# Side chains at the surface of HPr

Our target was the phosphocarrier protein HPr from a Clostridiales bacterium.

Target sequence: MLEKRIKVRTGVGLHARPAARLVAEAAKHSCRVTVEYGGRVADAKSILQVLALGVKDGEEILVRVEGDGDAEVLEALAACLDDSAGTEGNGRCCSS

Starting minibinder: SKKPNKSSAEALAELDKEVYPLVMELAETGDKAIARRLRRLLRRFLRENPGESGIRELVKRVLKVVEDILG

In silico complex, binder last:
Amino acid sequence: MLEKRIKVRTGVGLHARPAARLVAEAAKHSCRVTVEYGGRVADAKSILQVLALGVKDGEEILVRVEGDGDAEVLEALAACLDDSAGTEGNGRCCSS
Amino acid sequence: SKKPNKSSAEALAELDKEVYPLVMELAETGDKAIARRLRRLLRRFLRENPGESGIRELVKRVLKVVEDILG
Repeated sequence: MLEKRIKVRTGVGLHARPAARLVAEAAKHSCRVTVEYGGRVADAKSILQVLALGVKDGEEILVRVEGDGDAEVLEALAACLDDSAGTEGNGRCCSS
Repeated sequence: SKKPNKSSAEALAELDKEVYPLVMELAETGDKAIARRLRRLLRRFLRENPGESGIRELVKRVLKVVEDILG
């Protein structure tokens, strides 16, 4: 089980589009995925629970992943929350 | 005969399955008619499930999000 605090950088918070992306990514995996915000816990595979959190842009959420491939899933979920310039730490030079 | 009772988790999962495609379409199109369909769906759920206090609170929060979209 891994957990990470992730800042939502979508420009709009965890609104319909970023929420749908997060849920779709979580649904690809058998891991248990939860998001915590403001003392509330949401199942990341439920669009209702994710939207109900009401996360604003620039706010932090706690993402927890339990199961096989937890580190890879956590990184993929973090990418759904960040519409700013991506991390270039994988060693690739991409200009598109 | 059919089971009369559903667990809270089953009721939420069923509602989630109905809501997810509408949210996806709303995110892609911005069509307020879809937001109105979401509002009707959520309000119907609240009428039909008066004893589901935890789920009802969650649904009311999502209704506020949908109503903000509608203005």

Every structure and outcome here was a computed prediction, not a laboratory measurement.

## Design 1

We began with aspartate in place of binder Leu15, phenylalanine in place of Met24 and arginine in place of Ile69. Leu15 had touched target Leu48 and Met24 target Ala20, while Ile69 had no regular partner.

Together, these appeared to disfavor predicted binding heavily. No reliable pose emerged, though a charge beside hydrophobic Leu48 was a plausible culprit.

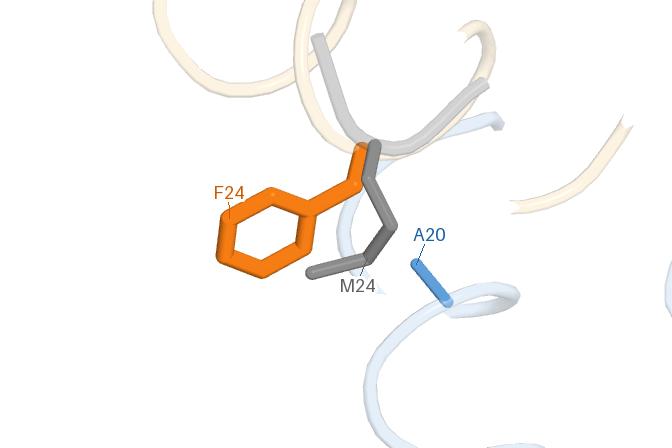
Phenylalanine in place of Met24 near target Ala20, with old side chains gray, new ones orange and target residues blue. Here and below, any dashes link polar atoms that lie close in one sampled model; the description keeps to bonds found in a majority of the models.

## Design 2

Next came glutamine in place of binder Val23, tyrosine in place of Arg61 and leucine in place of Ile69. Val23 had touched target Ala16, Ile47 and Leu51, and Arg61 target Arg40 and Ala52.

The modelled complex bound less tightly than the parent sequence. The pose shifted, and Tyr61 hydrogen-bonded to target His15. Binder Asp16 lost its hydrogen bonds to the backbone of target Ile47 and Leu48, perhaps outweighing the new contacts.

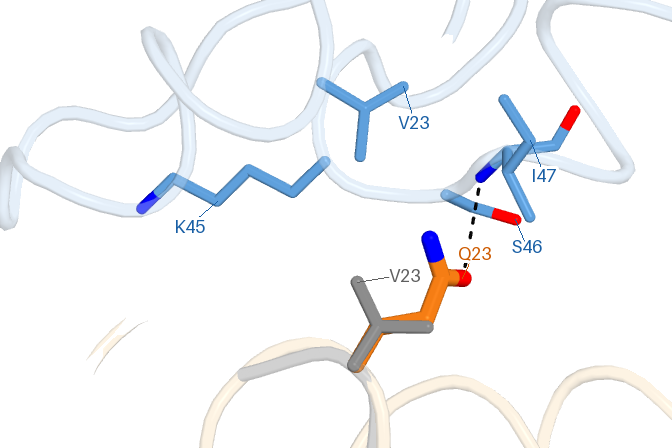
Glutamine in place of Val23 near target Ser46 and Ile47, with the old binder overlaid on the new pose.

## Design 3

Here the binder had tyrosine in place of Leu12, leucine in place of Asp16 and valine in place of Leu42. Leu12 had touched target Leu48 and Gln49, and Leu42 had grazed Leu48. Asp16 had hydrogen-bonded to target Ser46 and the backbone of Ile47 and Leu48.

This form was predicted to grip less tightly. Tyr12 and Leu16 touched only target Leu48. Leucine's side chain cannot accept hydrogen bonds, which probably mattered.

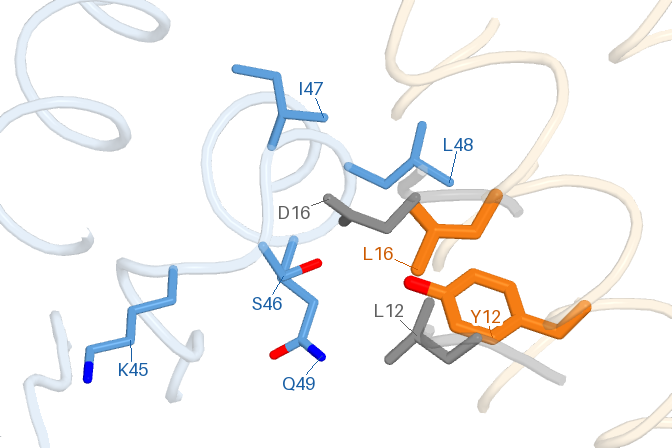
Leucine in place of Asp16 and tyrosine in place of Leu12, near target Ser46, Ile47 and Leu48.

## Design 4

Now take histidine in place of binder Leu15, tyrosine in place of Val19 and phenylalanine in place of Tyr20. Leu15 and Val19 had met target Leu48, Val19 and Tyr20 target Ile47, and Tyr20 also target Val23.

In silico, affinity declined sharply. Phe20 kept its partners, but His15 lost Leu48 and Tyr19 lost Ile47, suggesting poorer hydrophobic packing.

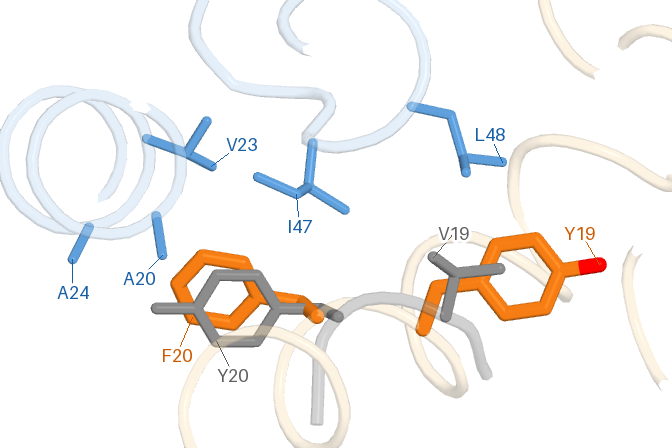
Phenylalanine in place of Tyr20 and tyrosine in place of Val19, near target Val23, Ile47 and Leu48.

## Design 5

This binder carried valine in place of Leu15, leucine in place of Val65 and threonine in place of Ile69. Leu15 had rested against target Leu48, and Val65 had brushed target Leu51.

The computed verdict was roughly neutral. Those contacts persisted, presumably because both positions stayed aliphatic.

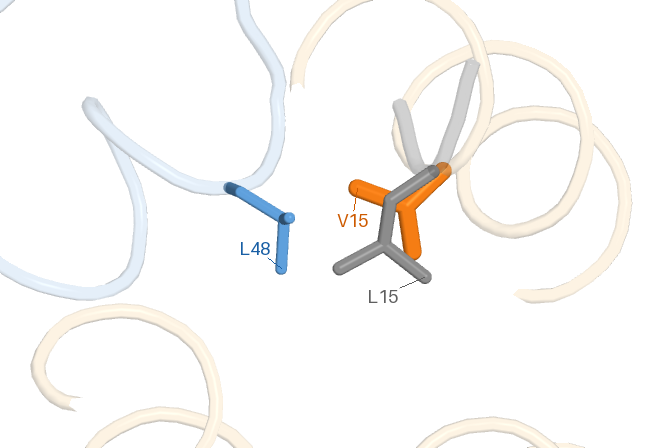
Valine in place of Leu15 beside target Leu48.

## Design 6

Then came alanine in place of binder Val19, tyrosine in place of Leu58 and isoleucine in place of Val62. All three had touched target Leu48. Val19 also reached Ile47, Leu58 reached Gln49 and Ala52, and Val62 reached Leu51 and Ala52.

The predicted effect was unfavorable. Tyr58 added hydrogen bonds to the target backbone, but Ala19 lost Ile47 and Ile62 lost Leu51. Close nonpolar fit may have counted for more.

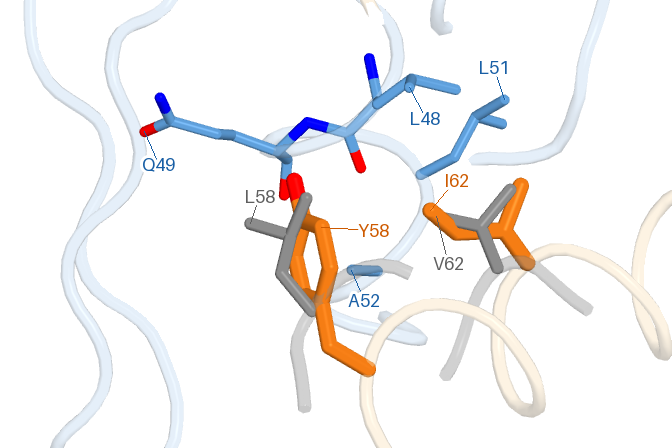
Tyrosine in place of Leu58 and isoleucine in place of Val62, near target Leu48, Gln49, Leu51 and Ala52.

## Design 7

Consider isoleucine in place of binder Pro21 and glycine in place of Ala27. Pro21 had no steady partner, while Ala27 lay against target Ala16 and Arg17.

The pair appeared to favor predicted binding and became the parent sequence. Contacts did not explain it, since Ile21 gained none and Gly27 only skimmed the target. Removing a proline may have steadied the first helix.

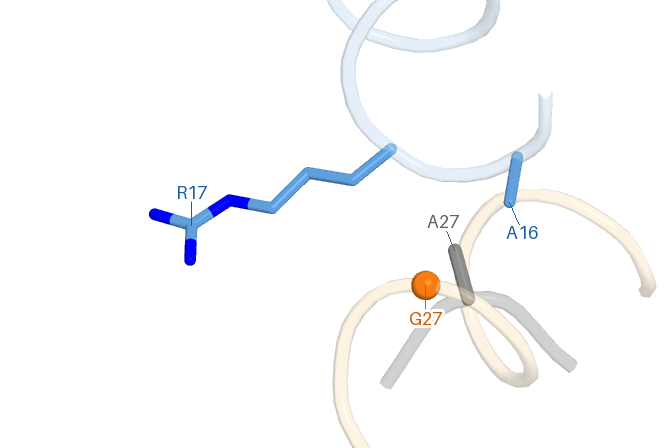
Glycine in place of Ala27 near target Ala16 and Arg17.

## Design 8

That parent received phenylalanine in place of Leu12, which touched target Leu48, and proline in place of Val23, which touched target Ala16 and Ile47.

The complex was expected to bind less tightly. Phe12 added target Gln49, but Pro23 lost Ala16, and binder Val19 and Tyr20 lost Ile47. Proline likely distorted the helix.

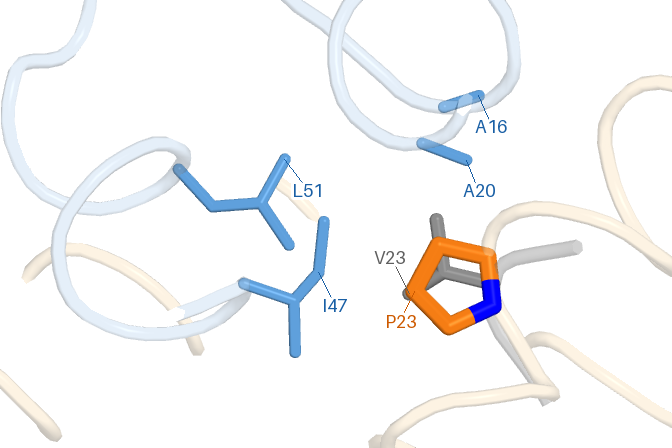
Proline in place of Val23 near target Ala16 and Ile47.

## Design 9

Next the binder had valine in place of Leu12, isoleucine in place of Val23 and valine in place of Leu42. Both leucines had reached target Leu48, Leu42 only faintly, and Val23 had met target Ala16 and Ile47.

This form gripped about as tightly in the prediction. Contact with Leu48 thinned, and Ile23 traded Ile47 for target Leu51. Modest aliphatic changes seemed tolerable here.

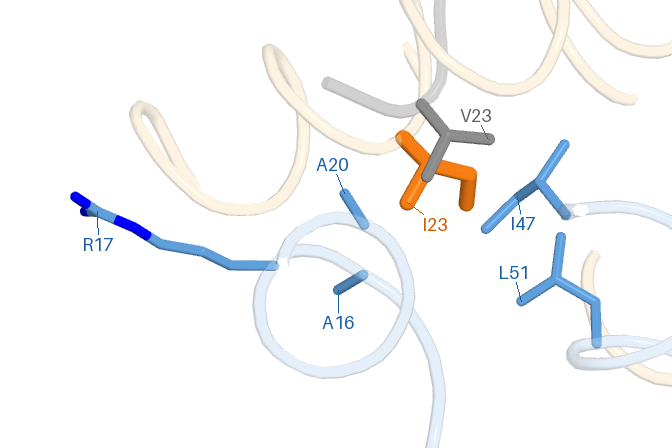
Isoleucine in place of Val23 near target Ala16, Ile47 and Leu51.

## Design 10

Here we had valine in place of binder Leu15, a neighbor of target Leu48, and glutamine in place of Asp16, which bonded to target Ser46 and the adjoining backbone.

Computed affinity declined. Val15 only grazed Leu48, and Gln16 kept the Ser46 bond but lost the backbone ones. Valine had been tolerated in design 5, so suspicion fell on glutamine, which is longer than aspartate and uncharged.

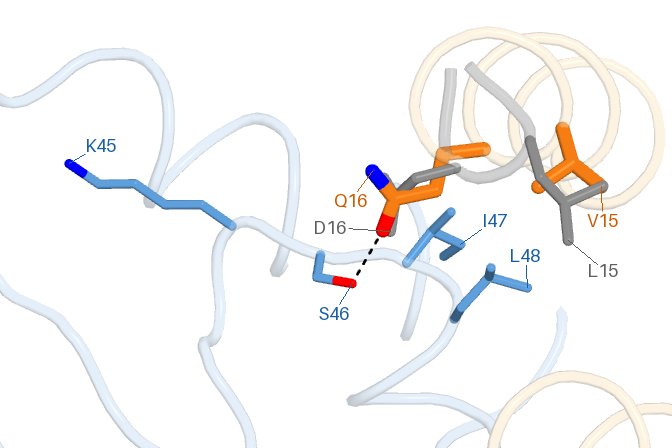
Glutamine in place of Asp16 and valine in place of Leu15, near target Ser46, Ile47 and Leu48.

## Design 11

This binder combined lysine in place of Leu12, valine in place of Leu15 and asparagine in place of Tyr20. The leucines had touched target Leu48, and Tyr20 had covered target Ala20, Val23 and Ile47.

The prediction was a large loss. Lys12 left the interface, Val15 made only glancing contact, and Asn20 retained just Ile47. Polar side chains apparently covered this patch poorly.

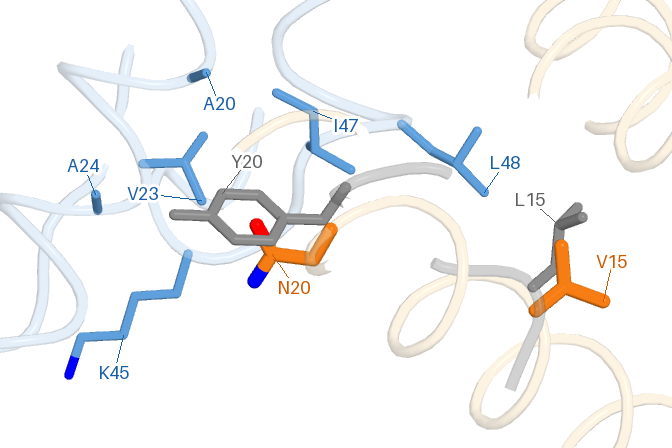
Asparagine in place of Tyr20 and valine in place of Leu15, near target Val23, Ile47 and Leu48.

## Design 12

Then came histidine in place of binder Leu15, isoleucine in place of Val23 and alanine in place of Arg61. On the target, these positions had met Leu48, Ala16 and Ile47, and Arg40 and Ala52, respectively.

The modelled effect was strongly unfavorable, with no dependable pose. Ile23 had been tolerated before, which pointed toward His15, Ala61 or both.

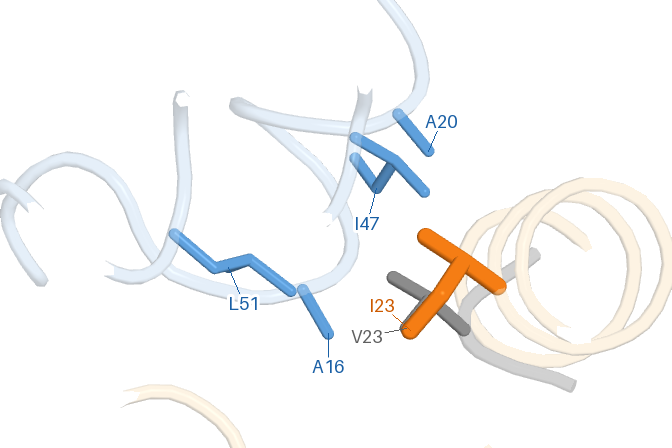
Isoleucine in place of Val23 near target Ala16, Ile47 and Leu51.

## Design 13

Now take aspartate in place of binder Leu12, proline in place of Tyr20 and methionine in place of Leu58. Both leucines had touched target Leu48, and Tyr20 had spanned target Ala20, Val23 and Ile47.

Together they appeared to disfavor predicted binding severely, leaving the pose uncertain. A charge beside Leu48 and a mid-helix proline were both likely liabilities.

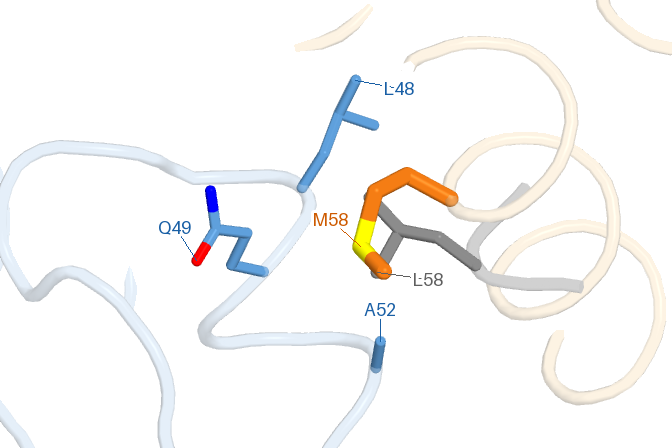
Methionine in place of Leu58 near target Leu48, Gln49 and Ala52.

## Design 14

This binder had phenylalanine in place of Leu15, glutamate in place of Gly27 and serine in place of Arg61. Leu15 had touched target Leu48, Gly27 had skimmed target Ala16 and Arg17, and Arg61 had met target Arg40 and Ala52.

The predicted complex was weaker than the parent's. Glu27 bonded to the backbone of Arg17, and Ser61 escaped the like charge of Arg40. However, binder Leu12 and Leu58 lost Leu48, perhaps displaced by bulky Phe15.

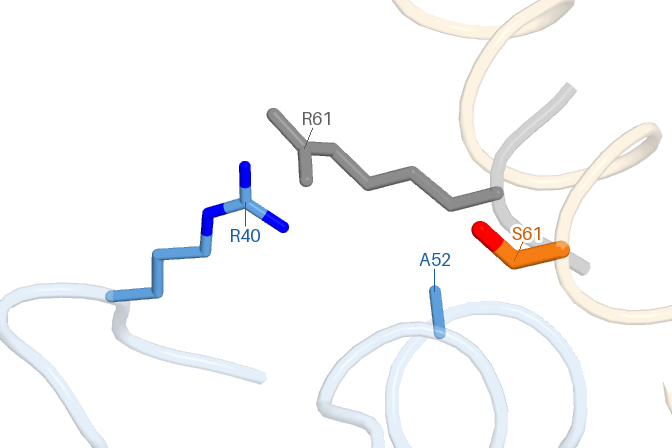
Serine in place of Arg61 near target Arg40 and Ala52.

## Design 15

Next came arginine in place of binder Glu14, phenylalanine in place of Tyr20 and alanine in place of Met24. Glu14 had no steady partner, Tyr20 covered target Ala20, Val23 and Ile47, and Met24 brushed target Ala20.

This form was predicted to grip more tightly and became the parent sequence. Phe20 kept tyrosine's contacts and added target Ala24, so the more hydrophobic ring may have suited this patch. Still, no replacement was tested alone, and Phe20 had not rescued design 4.

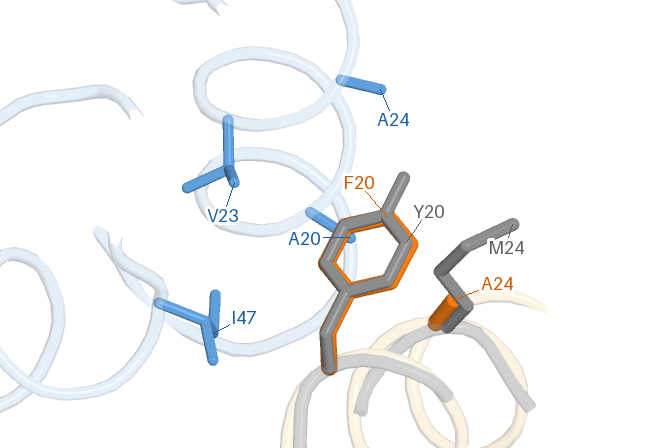
Phenylalanine in place of Tyr20 and alanine in place of Met24, near target Ala20, Val23, Ala24 and Ile47.

## Design 16

The binder then received aspartate in place of Glu57, arginine in place of Lys64 and glutamine in place of Gly71. None had touched the target consistently.

In silico, affinity improved, and all three were carried forward. The new residues made no steady target contacts either, leaving the gain unexplained.

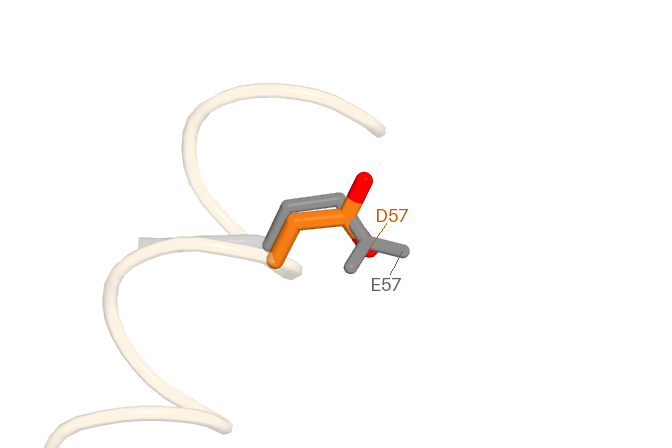
Aspartate in place of Glu57, with no target residue close enough to draw.

## Design 17

Here we had alanine in place of binder Lys6 and glutamate in place of Asp68, neither a regular contact.

The computed verdict was about even, so the parent sequence stayed. Glu68 formed a salt bridge with target Lys56, but such peripheral pairs compete with water and may add little.

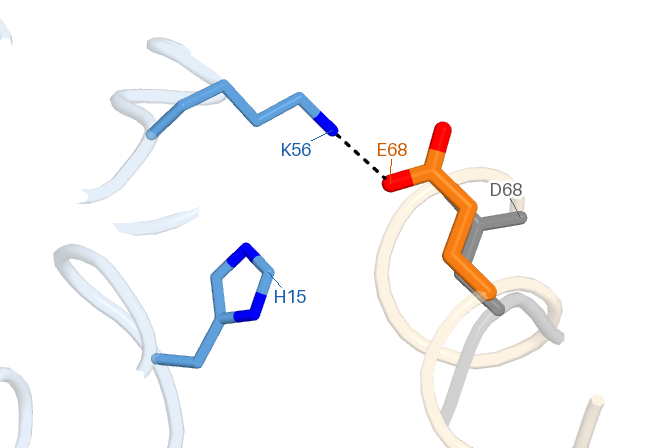
Glutamate in place of Asp68 near target His15 and Lys56.

## What the predictions favored

The best was design 16, which combined the replacements from designs 7, 15 and 16. It had a confidently modelled interface and far better predicted binding than the start.

Final sequence: SKKPNKSSAEALARLDKEVFILVAELGETGDKAIARRLRRLLRRFLRENPGESGIRDLVKRVLRVVEDILQ

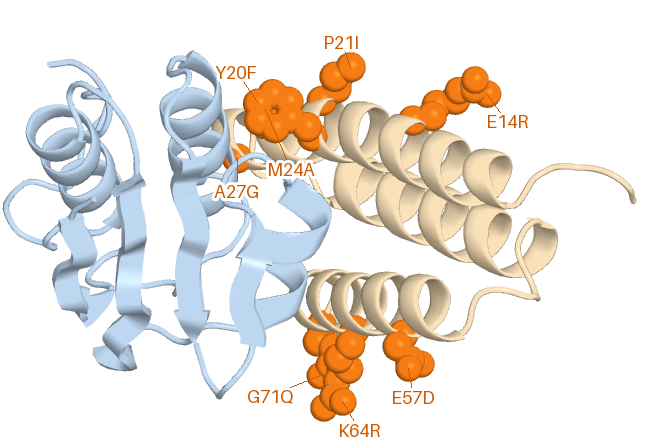
The whole final complex, with the target pale blue, the binder pale orange and changed side chains as orange spheres.

The predictions favored aliphatic side chains around target Leu48, supplied by binder Leu12, Leu15, Val19, Leu58 and Val62. They favored aspartate at binder position 16, bonding to target Ser46 and the backbone of Ile47 and Leu48. Binder Phe20 covered target Ala20, Val23, Ala24 and Ile47, while valine or isoleucine suited binder position 23, against target Ala16. Binder Arg61 bonded to the backbone of target Ala52, and every design replacing it fared worse, despite its like charge with target Arg40.

Because replacements came in groups, the warnings remained inferences. The predictions argued against charged, polar or aromatic residues at the aliphatic positions around target Leu48, against prolines within the binder's first helix, and against giving up Asp16's backbone hydrogen bonds.